User: The target is core shell protein Gag P30 domain-containing protein, from Neognathae: MAPLREAVGPQGDRVMVKVPFSPNDLMIWKQSAGSYREDPDRTARVVKMVIKTQNPDWNDLQVLLDTLMDSTEKEMVLRAMTEKAGEMIRLRVADGTRNELVPREDPEWDPNTARGHQALKEYQELLIEGVRTGIPKTVNWSKLYSVKQEKNESPSAFLERLKETARRYTSLEVEGEAGRLQLALIFMGQSQEDIRKKLQKLEGEDTRNLEKLLEVAWKVYNNREKESVRKQQASMLAVLQQAVGRGNGRGRARGRGGFGRGRGGGQVRLGYDQCALCKNKGHWKNECPLNSGIGIPRQFGNSTAEVAQALVMGEYQNQS

The starting design is a 64-residue minibinder: GKEEKKKRDLREMLKVLRRMSNQFVEPFEEALDEGDKEMMIELIRAFGRIFSNFFKMMKETVKS

The two are predicted to dock like this:
């Protein structure tokens, strides 16, 4: 699986041995990365993961890049790496020449020497950054500031869409202090109206606290479902109360012979005992399919499966 | 202490204000040059709310 692995040498010491990339792994990583030019950050995340889990050598990294991108894109990455290496040398963070840090030909670094191991590690770090920055991003802040929460979009989904848009179209560092502040401002300004109203009431440090903003937004969002159910039940009760009142007044109208018209008196009026939800007669409210299906069948069936898959896939892992 | 943290926070907010101002002006000028009235209005609406929240955030920090 991984190109280089730690093993135990003849004297019990740590040594590195080569294990080739599998073709199946390369195809999975290519699929995971998608188009490099369309989403450079996604490709960079895949490259970072491969480097951290597989510890590839220089030749393996060339194979990886050739798999994930075309030759023009690879050249852009290599140029970005070389430029970064030059910067590191100027800042005295790295020693050597640009070509020693970013060789274009197999440097034959020996991973079992300290120098070879270090040179490979520096190249790997440069490569991760070079993939991330190799294609100039077309900065378009209007894309970010045009993002608005959709009516049925959860606050967490909205925030993630803001972050993804910021990563793709802007230079915003979404996890940095300033970036989180800007995200908080956009979140407060571009959430749905009911959420915006509650967020505007926050004071002090809470106005800057993205986690607190999200907590408040979730409370409003969750209350929508409870409010919808309560309003539906209240509307149902109002309809039932109207039916009963009309039945009493119509059932036989107190002016129509004193005790109604004779049709309503004394007998079980299935109309009055009719379930207001489903309009069927002869069942109890616990049997009403409309009651059990109103907020449940379409959302319950799909939502339950989606929630179960999300929990299995770890989308809710931050809840622990 | 507390007063130094307040100064730091306010300075960071001023840096964010400068950045957000440019992030408004640049796309607004593009929309203006293209005659895209819908985009201009959307930017004004979005930044109207964002700047209002920003100035509230600054006010709360000064008062703390």
């Amino acid at each position: 699986m991984a190109p280089l692995r730690e093993a135990v040498g003849p004297q019990g010491d740590r040594v590195m041995v080569k294990v080739p990339f599998s073709p199946n792994d390369l195809m999975i990583w290519k699929q995971s990365a998608g188009s490099y030019r369309e989403d450079p950050d996604r490709t960079a995340r895949v490259v970072k993961m491969v480097i951290k889990t597989q510890n590839p050598d220089w030749n393996d990294l060339q194979v990886l890049l050739d798999t994930l991108m075309d030759s023009t894109e690879k050249e852009m990455v290599l140029r970005a790496m070389t430029e970064k290496a030059g910067e590191m040398i100027r800042l005295r963070v790295a020693d050597g020449t640009r070509n020693e840090l970013v060789p274009r030909e197999d440097p034959e670094w020996d991973p079992n020497t300290a120098r070879g191991h270090q040179a490979l590690k520096e190249y790997q770090e440069l490569l991760i950054e070079g993939v991330r920055t190799g294609i100039p991003k077309t900065v378009n802040w209007s894309k970010l500031y045009s993002v608005k929460q959709e009516k049925n979009e959860s606050p967490s989904a909205f925030l993630e869409r803001l972050k993804e848009t910021a990563r793709r179209y802007t230079s915003l560092e979404v996890e940095g202090e300033a970036g989180r502040l800007q995200l908080a401002l956009i979140f407060m300004g571009q959430s749905q109206e009911d959420i915006r109203k509650k967020l505007q009431k926050l004071e002090g440090e809470d106005t800057r606290n993205l986690e607190k903003l999200l907590e408040v937004a979730w409370k409003v969002y969750n209350n929508r479902e409870k409010e919808s159910v309560r309003k539906q039940q209240a509307s149902m009760l109002a309809v039932l109360q109207q039916a009963v009142g009309r039945g009493n007044g119509r059932g036989r109208a107190r002016g129509r012979g004193g005790f109604g018209r004779g049709r309503g008196g004394g007998q079980v009026r299935l109309g009055y005992d009719q379930c207001a939800l489903c309009k069927n007669k002869g069942h109890w409210k616990n049997e009403c399919p409309l009651n059990s299906g109103i907020g449940i069948p379409r959302q319950f069936g799909n939502s339950t499966a989606e929630v179960a898959q999300a929990l299995v896939m770890g989308e809710y892992q931050n809840q622990s | 202490g507390k007063e130094e943290k307040k100064k730091r926070d306010l300075r960071e907010m001023l840096k964010v204000l400068r950045r957000m101002s440019n992030q408004f002006v640049e796309p607004f000028e593009e929309a203006l040059d293209e005659g895209d009235k819908e985009m201009m209005i959307e930017l004004i609406r979005a930044f109207g709310r964002i700047f209002s929240n920003f100035f509230k955030m600054m006010k709360e920090t000064v008062k703390s």

Where does it sit?

Reply: Its two helices lie against a mostly helical site. The target offers a hydrophobic stretch, including Tyr145, Leu181, Leu185 and Ile186, along with polar and charged residues such as Glu177, Gln182, Arg196 and Arg208. All structures and binding outcomes here are computed, with a model's score standing in for measurement.

User: What does D9K/Q23W do?

Reply: In the binder's first helix, Asp9 forms a salt bridge with target Arg208 and lies near Glu177. Binder Gln23 rests against target Trp141 and Tyr145 and hydrogen-bonds to Tyr145 and Gln182. The mutant is far inferior by the score and has no reliable placement. Charge reversal beside Arg208 or lost hydrogen bonds could each be responsible.

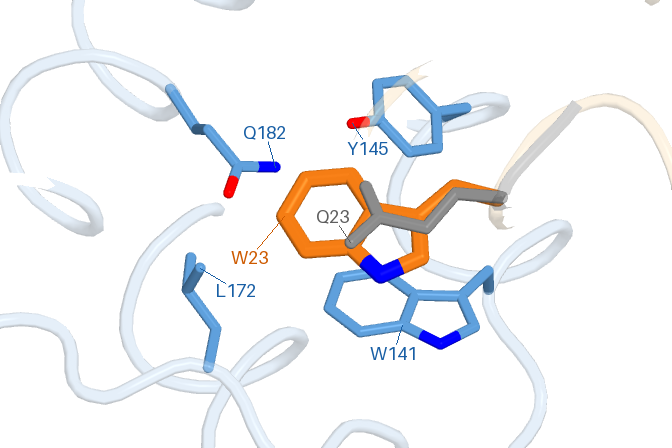
Q23W beside target Trp141, Tyr145 and Gln182, with the old side chain gray, the new one orange and target residues blue. In every panel, a dashed line is a polar contact in that particular model; a bond that most other predictions lack is treated as absent in the text.

User: And M13A/R19Y?

Reply: Also in the first helix, Met13 leans on target Arg208, while binder Arg19 grazes target Ala178 and Gln182. Predicted binding is much weaker, and the pose is uncertain. Alanine may remove useful packing or tyrosine may fit poorly; the pair cannot separate these effects.

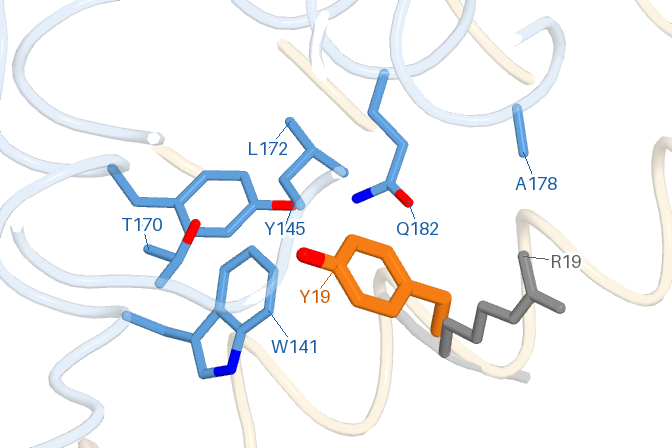
R19Y with target residues including Ala178 and Gln182.

User: What about L43V?

Reply: Leu43, in the binder's second helix, only brushes target Ser142. This mutant is far inferior by the score, with no dependable pose. That faint contact does not explain it, though valine's lower helix propensity may matter.

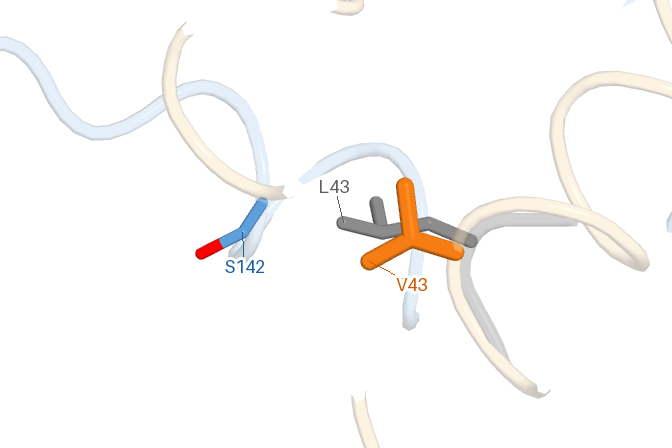
L43V next to target Ser142.

User: How does E12L fare?

Reply: Glu12, in the binder's first helix, has no consistent target contact. The mutant is predicted to bind much more tightly and becomes the current lead. Leu12 nestles against target Glu177, Ala178 and Leu181, while binder Met20 now reaches target Tyr145 and binder Met39 meets target Ser142. Leucine probably helps by covering nonpolar surface and removing a negative charge near Glu177.

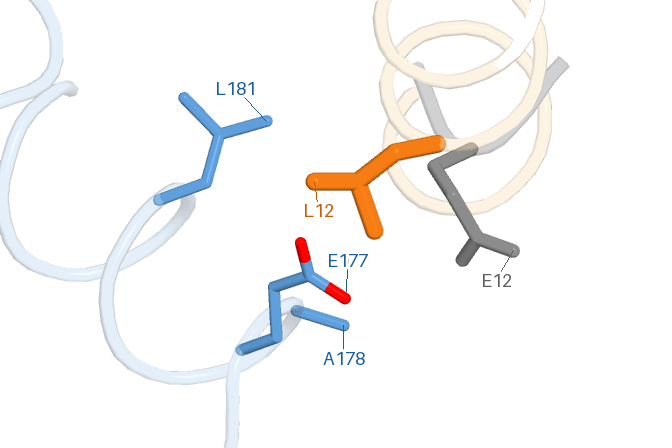
E12L with target Glu177, Ala178 and Leu181.

User: With E12L carried forward, what does M39Y do?

Reply: Met39 touches target Ser142 from the binder's second helix. The mutant is inferior to the current lead by the score. Tyr39 hydrogen-bonds to Ser142, but binder Met20 loses target Tyr145. The ring may shift the interface at a cost that the new bond does not repay.

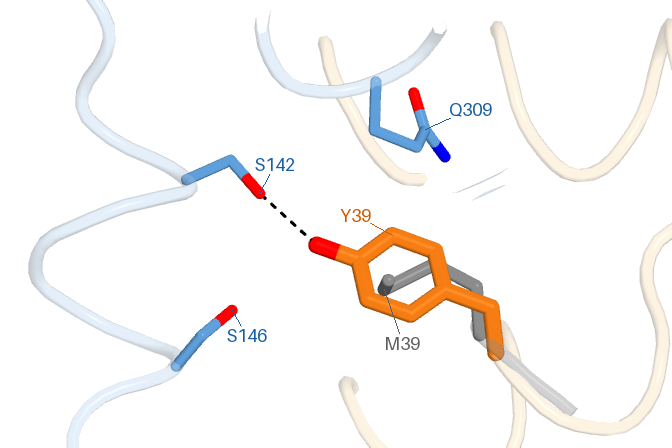
M39Y near target Ser142 and Ser146.

User: And F47D?

Reply: Phe47, in the binder's second helix, lies against target Tyr145. Binding is predicted to be far weaker. Asp47 hardly reaches that ring, and the target contacts of binder Met20 with Tyr145 and Met39 with Ser142 disappear. A carboxylate is probably costly in this hydrophobic setting.

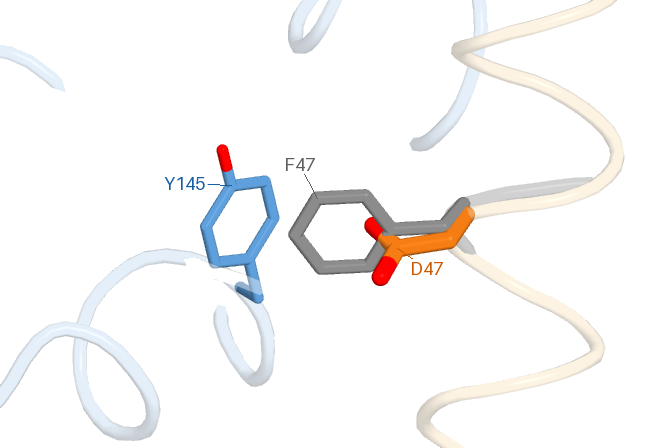
F47D beside target Tyr145.

User: What happens with Q23L?

Reply: Binder Gln23 still contacts target Trp141 and hydrogen-bonds to Tyr145 and Gln182. By the score the mutant is far inferior, and it cannot be placed with confidence. Leucine is similar in size but its side chain cannot hydrogen-bond, which suggests that the amide matters and could also account for the result with Q23W.

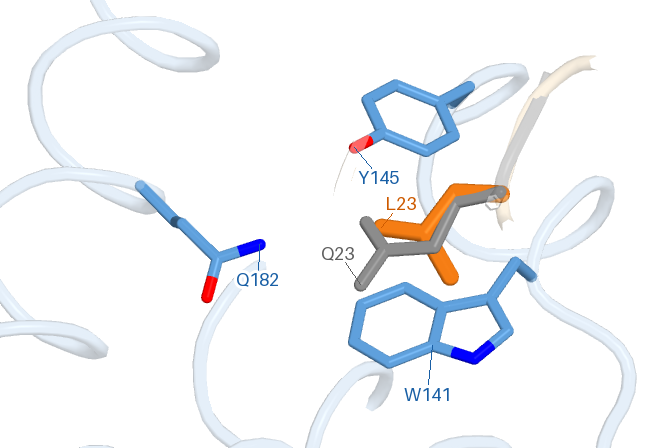
Q23L among target Trp141, Tyr145 and Gln182.

User: What about K5R?

Reply: Early in the binder's first helix, Lys5 pairs with target Glu205, close to the positive Arg208. Predicted binding is essentially unchanged, so the current lead stays. Arg5 makes no lasting contact; perhaps the lost attraction and repulsion cancel, or both are minor.

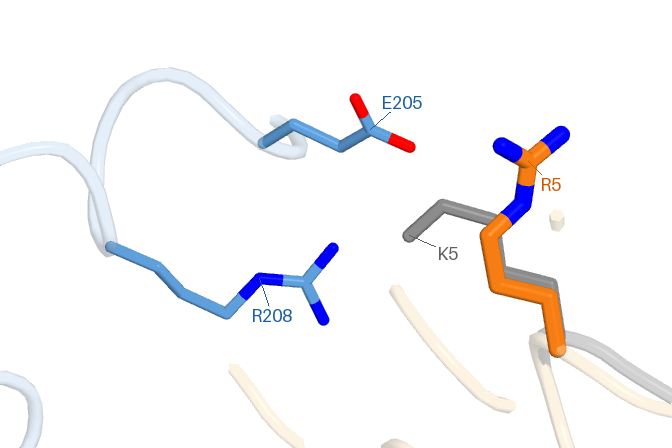
K5R with target Glu205 and Arg208.

User: And E60S?

Reply: Late in the binder's second helix, Glu60 touches the like-charged Glu203 in a target loop and hydrogen-bonds to the Gly204 backbone. The mutant is level with the current lead by the score and is not kept. Ser60 just skims Gly204, so relief of repulsion may offset the lost bond.

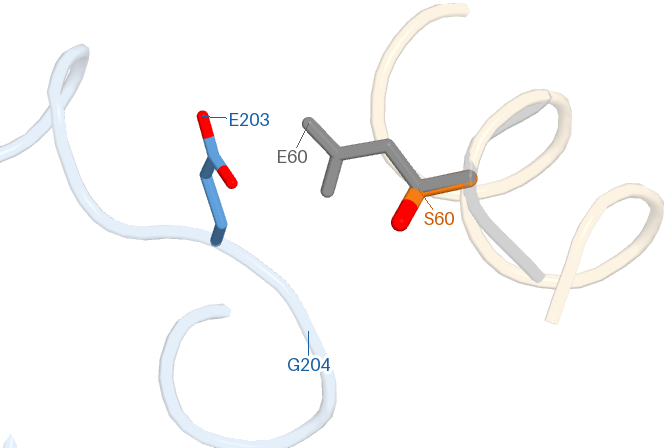
E60S beside target Glu203 and Gly204.

User: How does R49L/T61Y compare?

Reply: Both sit in the binder's second helix. Arg49 lies along target Gly189 and Arg196, hydrogen-bonding to Gln190 and the Gly189 backbone, while binder Thr61 grazes target Arg208. The mutant is predicted to bind more weakly. Leu49 retains only the Arg196 contact, and Tyr61 settles against Arg208. The missing hydrogen bonds are a plausible cause, but the tyrosine could contribute.

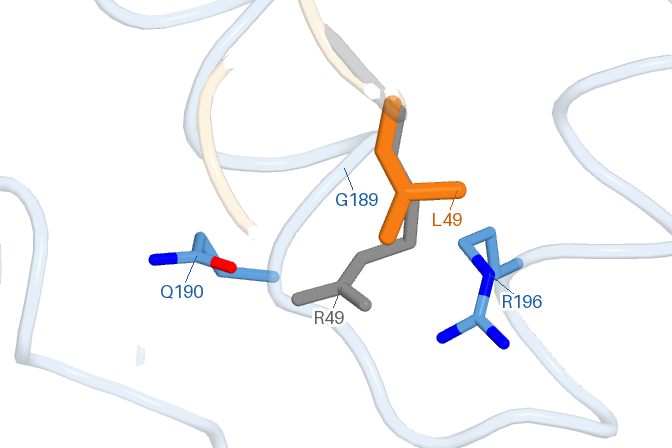
R49L with target Gly189, Gln190 and Arg196.

User: And R49D/I50Y?

Reply: Binder Arg49 makes those same contacts, and its neighbor Ile50 fits against target Tyr145, Leu185 and Ile186. This pair is far inferior by the score and yields no trustworthy pose. Aspartate could attract target Arg196 but may be too short for arginine's hydrogen bonds, and tyrosine may crowd the hydrophobic patch. Neither effect is isolated.

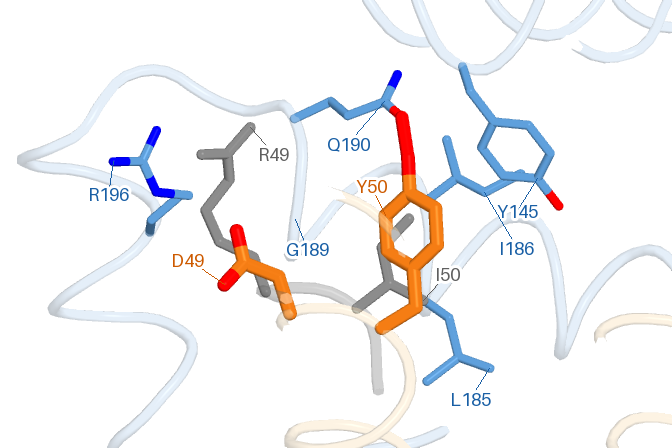
R49D and I50Y with target Tyr145, Leu185, Ile186, Gly189, Gln190 and Arg196.

User: What does F47L do?

Reply: It replaces the binder ring that touches target Tyr145. Predicted binding holds about steady, and the current lead keeps Phe47. Leu47 has no regular target contact, but binder Phe24 now meets Tyr145. Taken with F47D, this suggests that hydrophobic character matters more here than the ring itself.

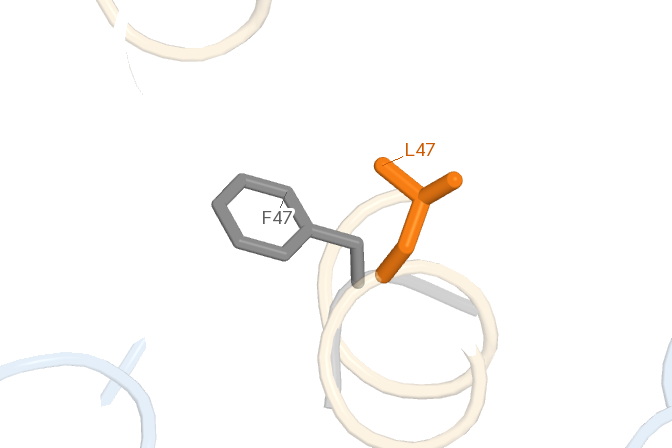
F47L, with no target residue near enough to be drawn.

User: What about Q23Y/R49W?

Reply: Both old residues supply hydrogen bonds, Gln23 to target Tyr145 and Gln182, and Arg49 to target Gly189 and Gln190. Much weaker binding is predicted, with the placement unresolved. Bulky aromatics probably cannot reproduce those bonds, in line with the other substitutions at these positions, though each one's share is unknown.

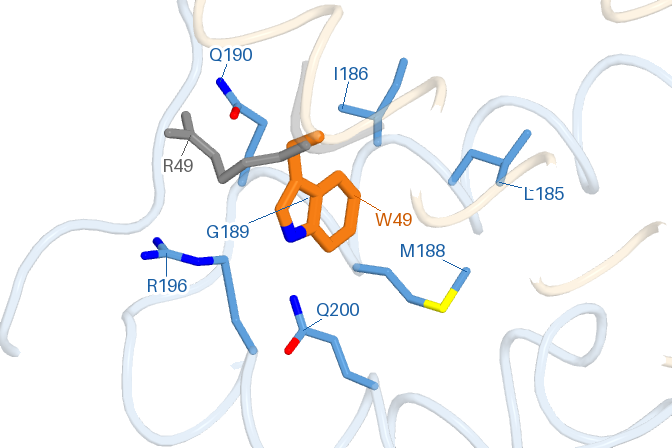
R49W amid target residues including Gly189, Gln190 and Arg196.

User: And K15L/N53F?

Reply: Lys15, in the binder's first helix, brushes target Ala178. Asn53, in the second, lightly touches target Met188, Gly189 and Gln200. The mutant is superior by the score and becomes the current lead. Phe53 spreads across target Met188, Gly189, Arg196, Leu199 and Gln200, whereas binder Leu15 only skims target Glu87 and Ala178. Binder Lys56 also regains a hydrogen bond to the target's Leu202 backbone. The ring's packing is the likelier explanation, but neither substitution appears alone.

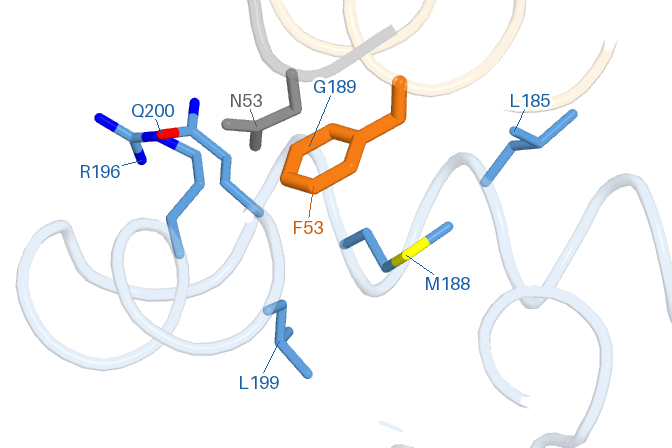
N53F with target Met188, Gly189, Arg196, Leu199 and Gln200.

User: On that background, what does R8Y/E60A do?

Reply: Arg8, in the binder's first helix, forms a salt bridge with target Glu177, and binder Glu60 contacts target Glu203 and Gly204. The pair is predicted to bind more weakly than the current lead. Tyr8 touches and hydrogen-bonds to Glu177, while Ala60 scarcely reaches Gly204. Since E60S is neutral on the earlier background, the lost salt bridge is the stronger suspect, although alanine need not behave like serine.

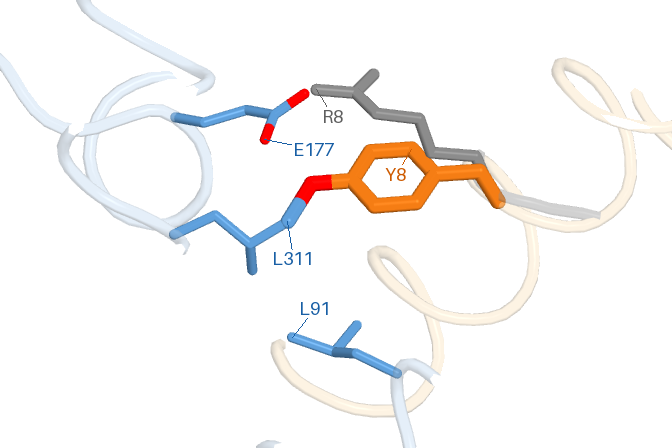
R8Y near target Leu91 and Glu177.

User: How about R45E?

Reply: Arg45, in the binder's second helix, has no persistent target partner. The score hardly moves, and the substitution is not kept. Glu45 has no partner either, which probably explains why charge reversal is tolerated.

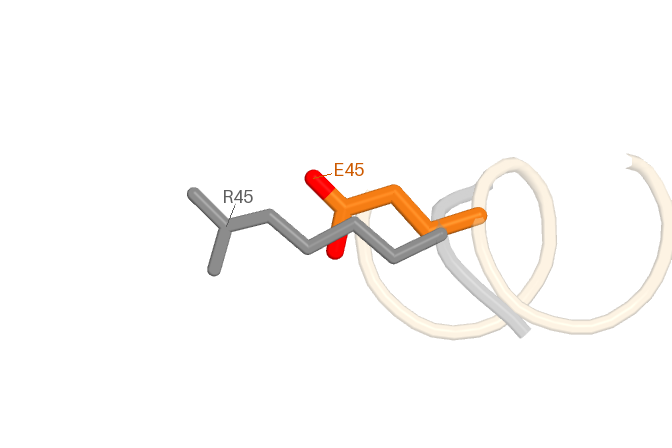
R45E, with no target residue within drawing distance.

User: And E26Q/T61V?

Reply: In the current lead, neither Glu26 in the first helix nor Thr61 in the second holds a target contact. The mutant is comparable by the score, so the lead stands. Gln26 grazes target Val139 and Trp141, and Val61 grazes target Arg208, apparently too lightly to matter.

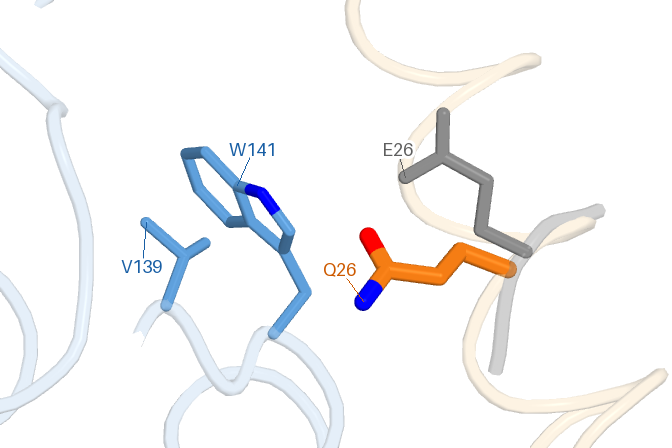
E26Q beside target Val139 and Trp141.

User: Which design is best overall?

Reply: The E12L/K15L/N53F mutant, which has a confidently modelled interface and is predicted to bind much more tightly than the start.

Its sequence is: GKEEKKKRDLRLMLLVLRRMSNQFVEPFEEALDEGDKEMMIELIRAFGRIFSFFFKMMKETVKS

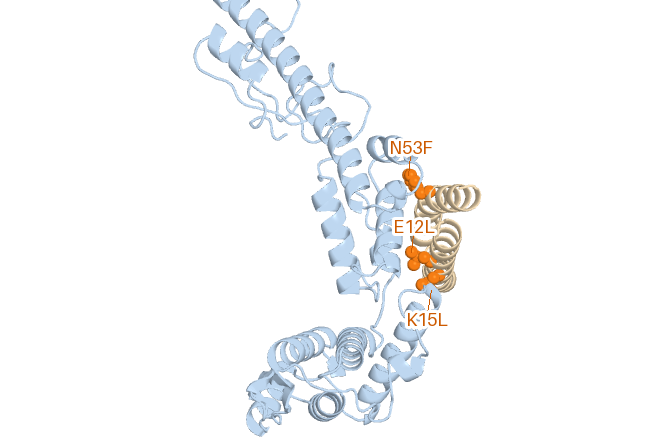
The whole final complex, with the target pale blue, the binder pale orange and the side chains changed by E12L/K15L/N53F as orange spheres.

User: What does this target want from a binder?

Reply: The predictions favor hydrophobic coverage from both helices. In the first, binder Leu12 and Val16 cover target Ala178 and Leu181. In the second, Ile50, Phe54 and Met57 gather around target Leu185, and binder Phe53 extends toward target Met188 and Leu199. Leucine at 12 has the clearest support, while phenylalanine at 53 is favored together with Leu15. Position 47 accepts phenylalanine or leucine. The roles of binder Val16, Phe54 and Met57 rest on modelled contacts alone.

They also favor specific polar partners around that surface, most clearly binder Gln23 for target Tyr145 and Gln182. Paired substitutions give less certain support for keeping binder Arg49 by target Gly189 and Gln190, binder Arg8 opposite target Glu177, and binder Asp9 and Met13 against target Arg208. Binder positions 5, 26, 45, 60 and 61 each tolerate at least one substitution.

The predictions disfavor aspartate at 47, tyrosine at 39, valine in place of Leu43, and trading the hydrogen-bonding side chains at 23 and 49 for nonpolar or aromatic bulk. Added hydrophobic side chains look most useful where the old residue contributes little and nonpolar target surface lies within reach.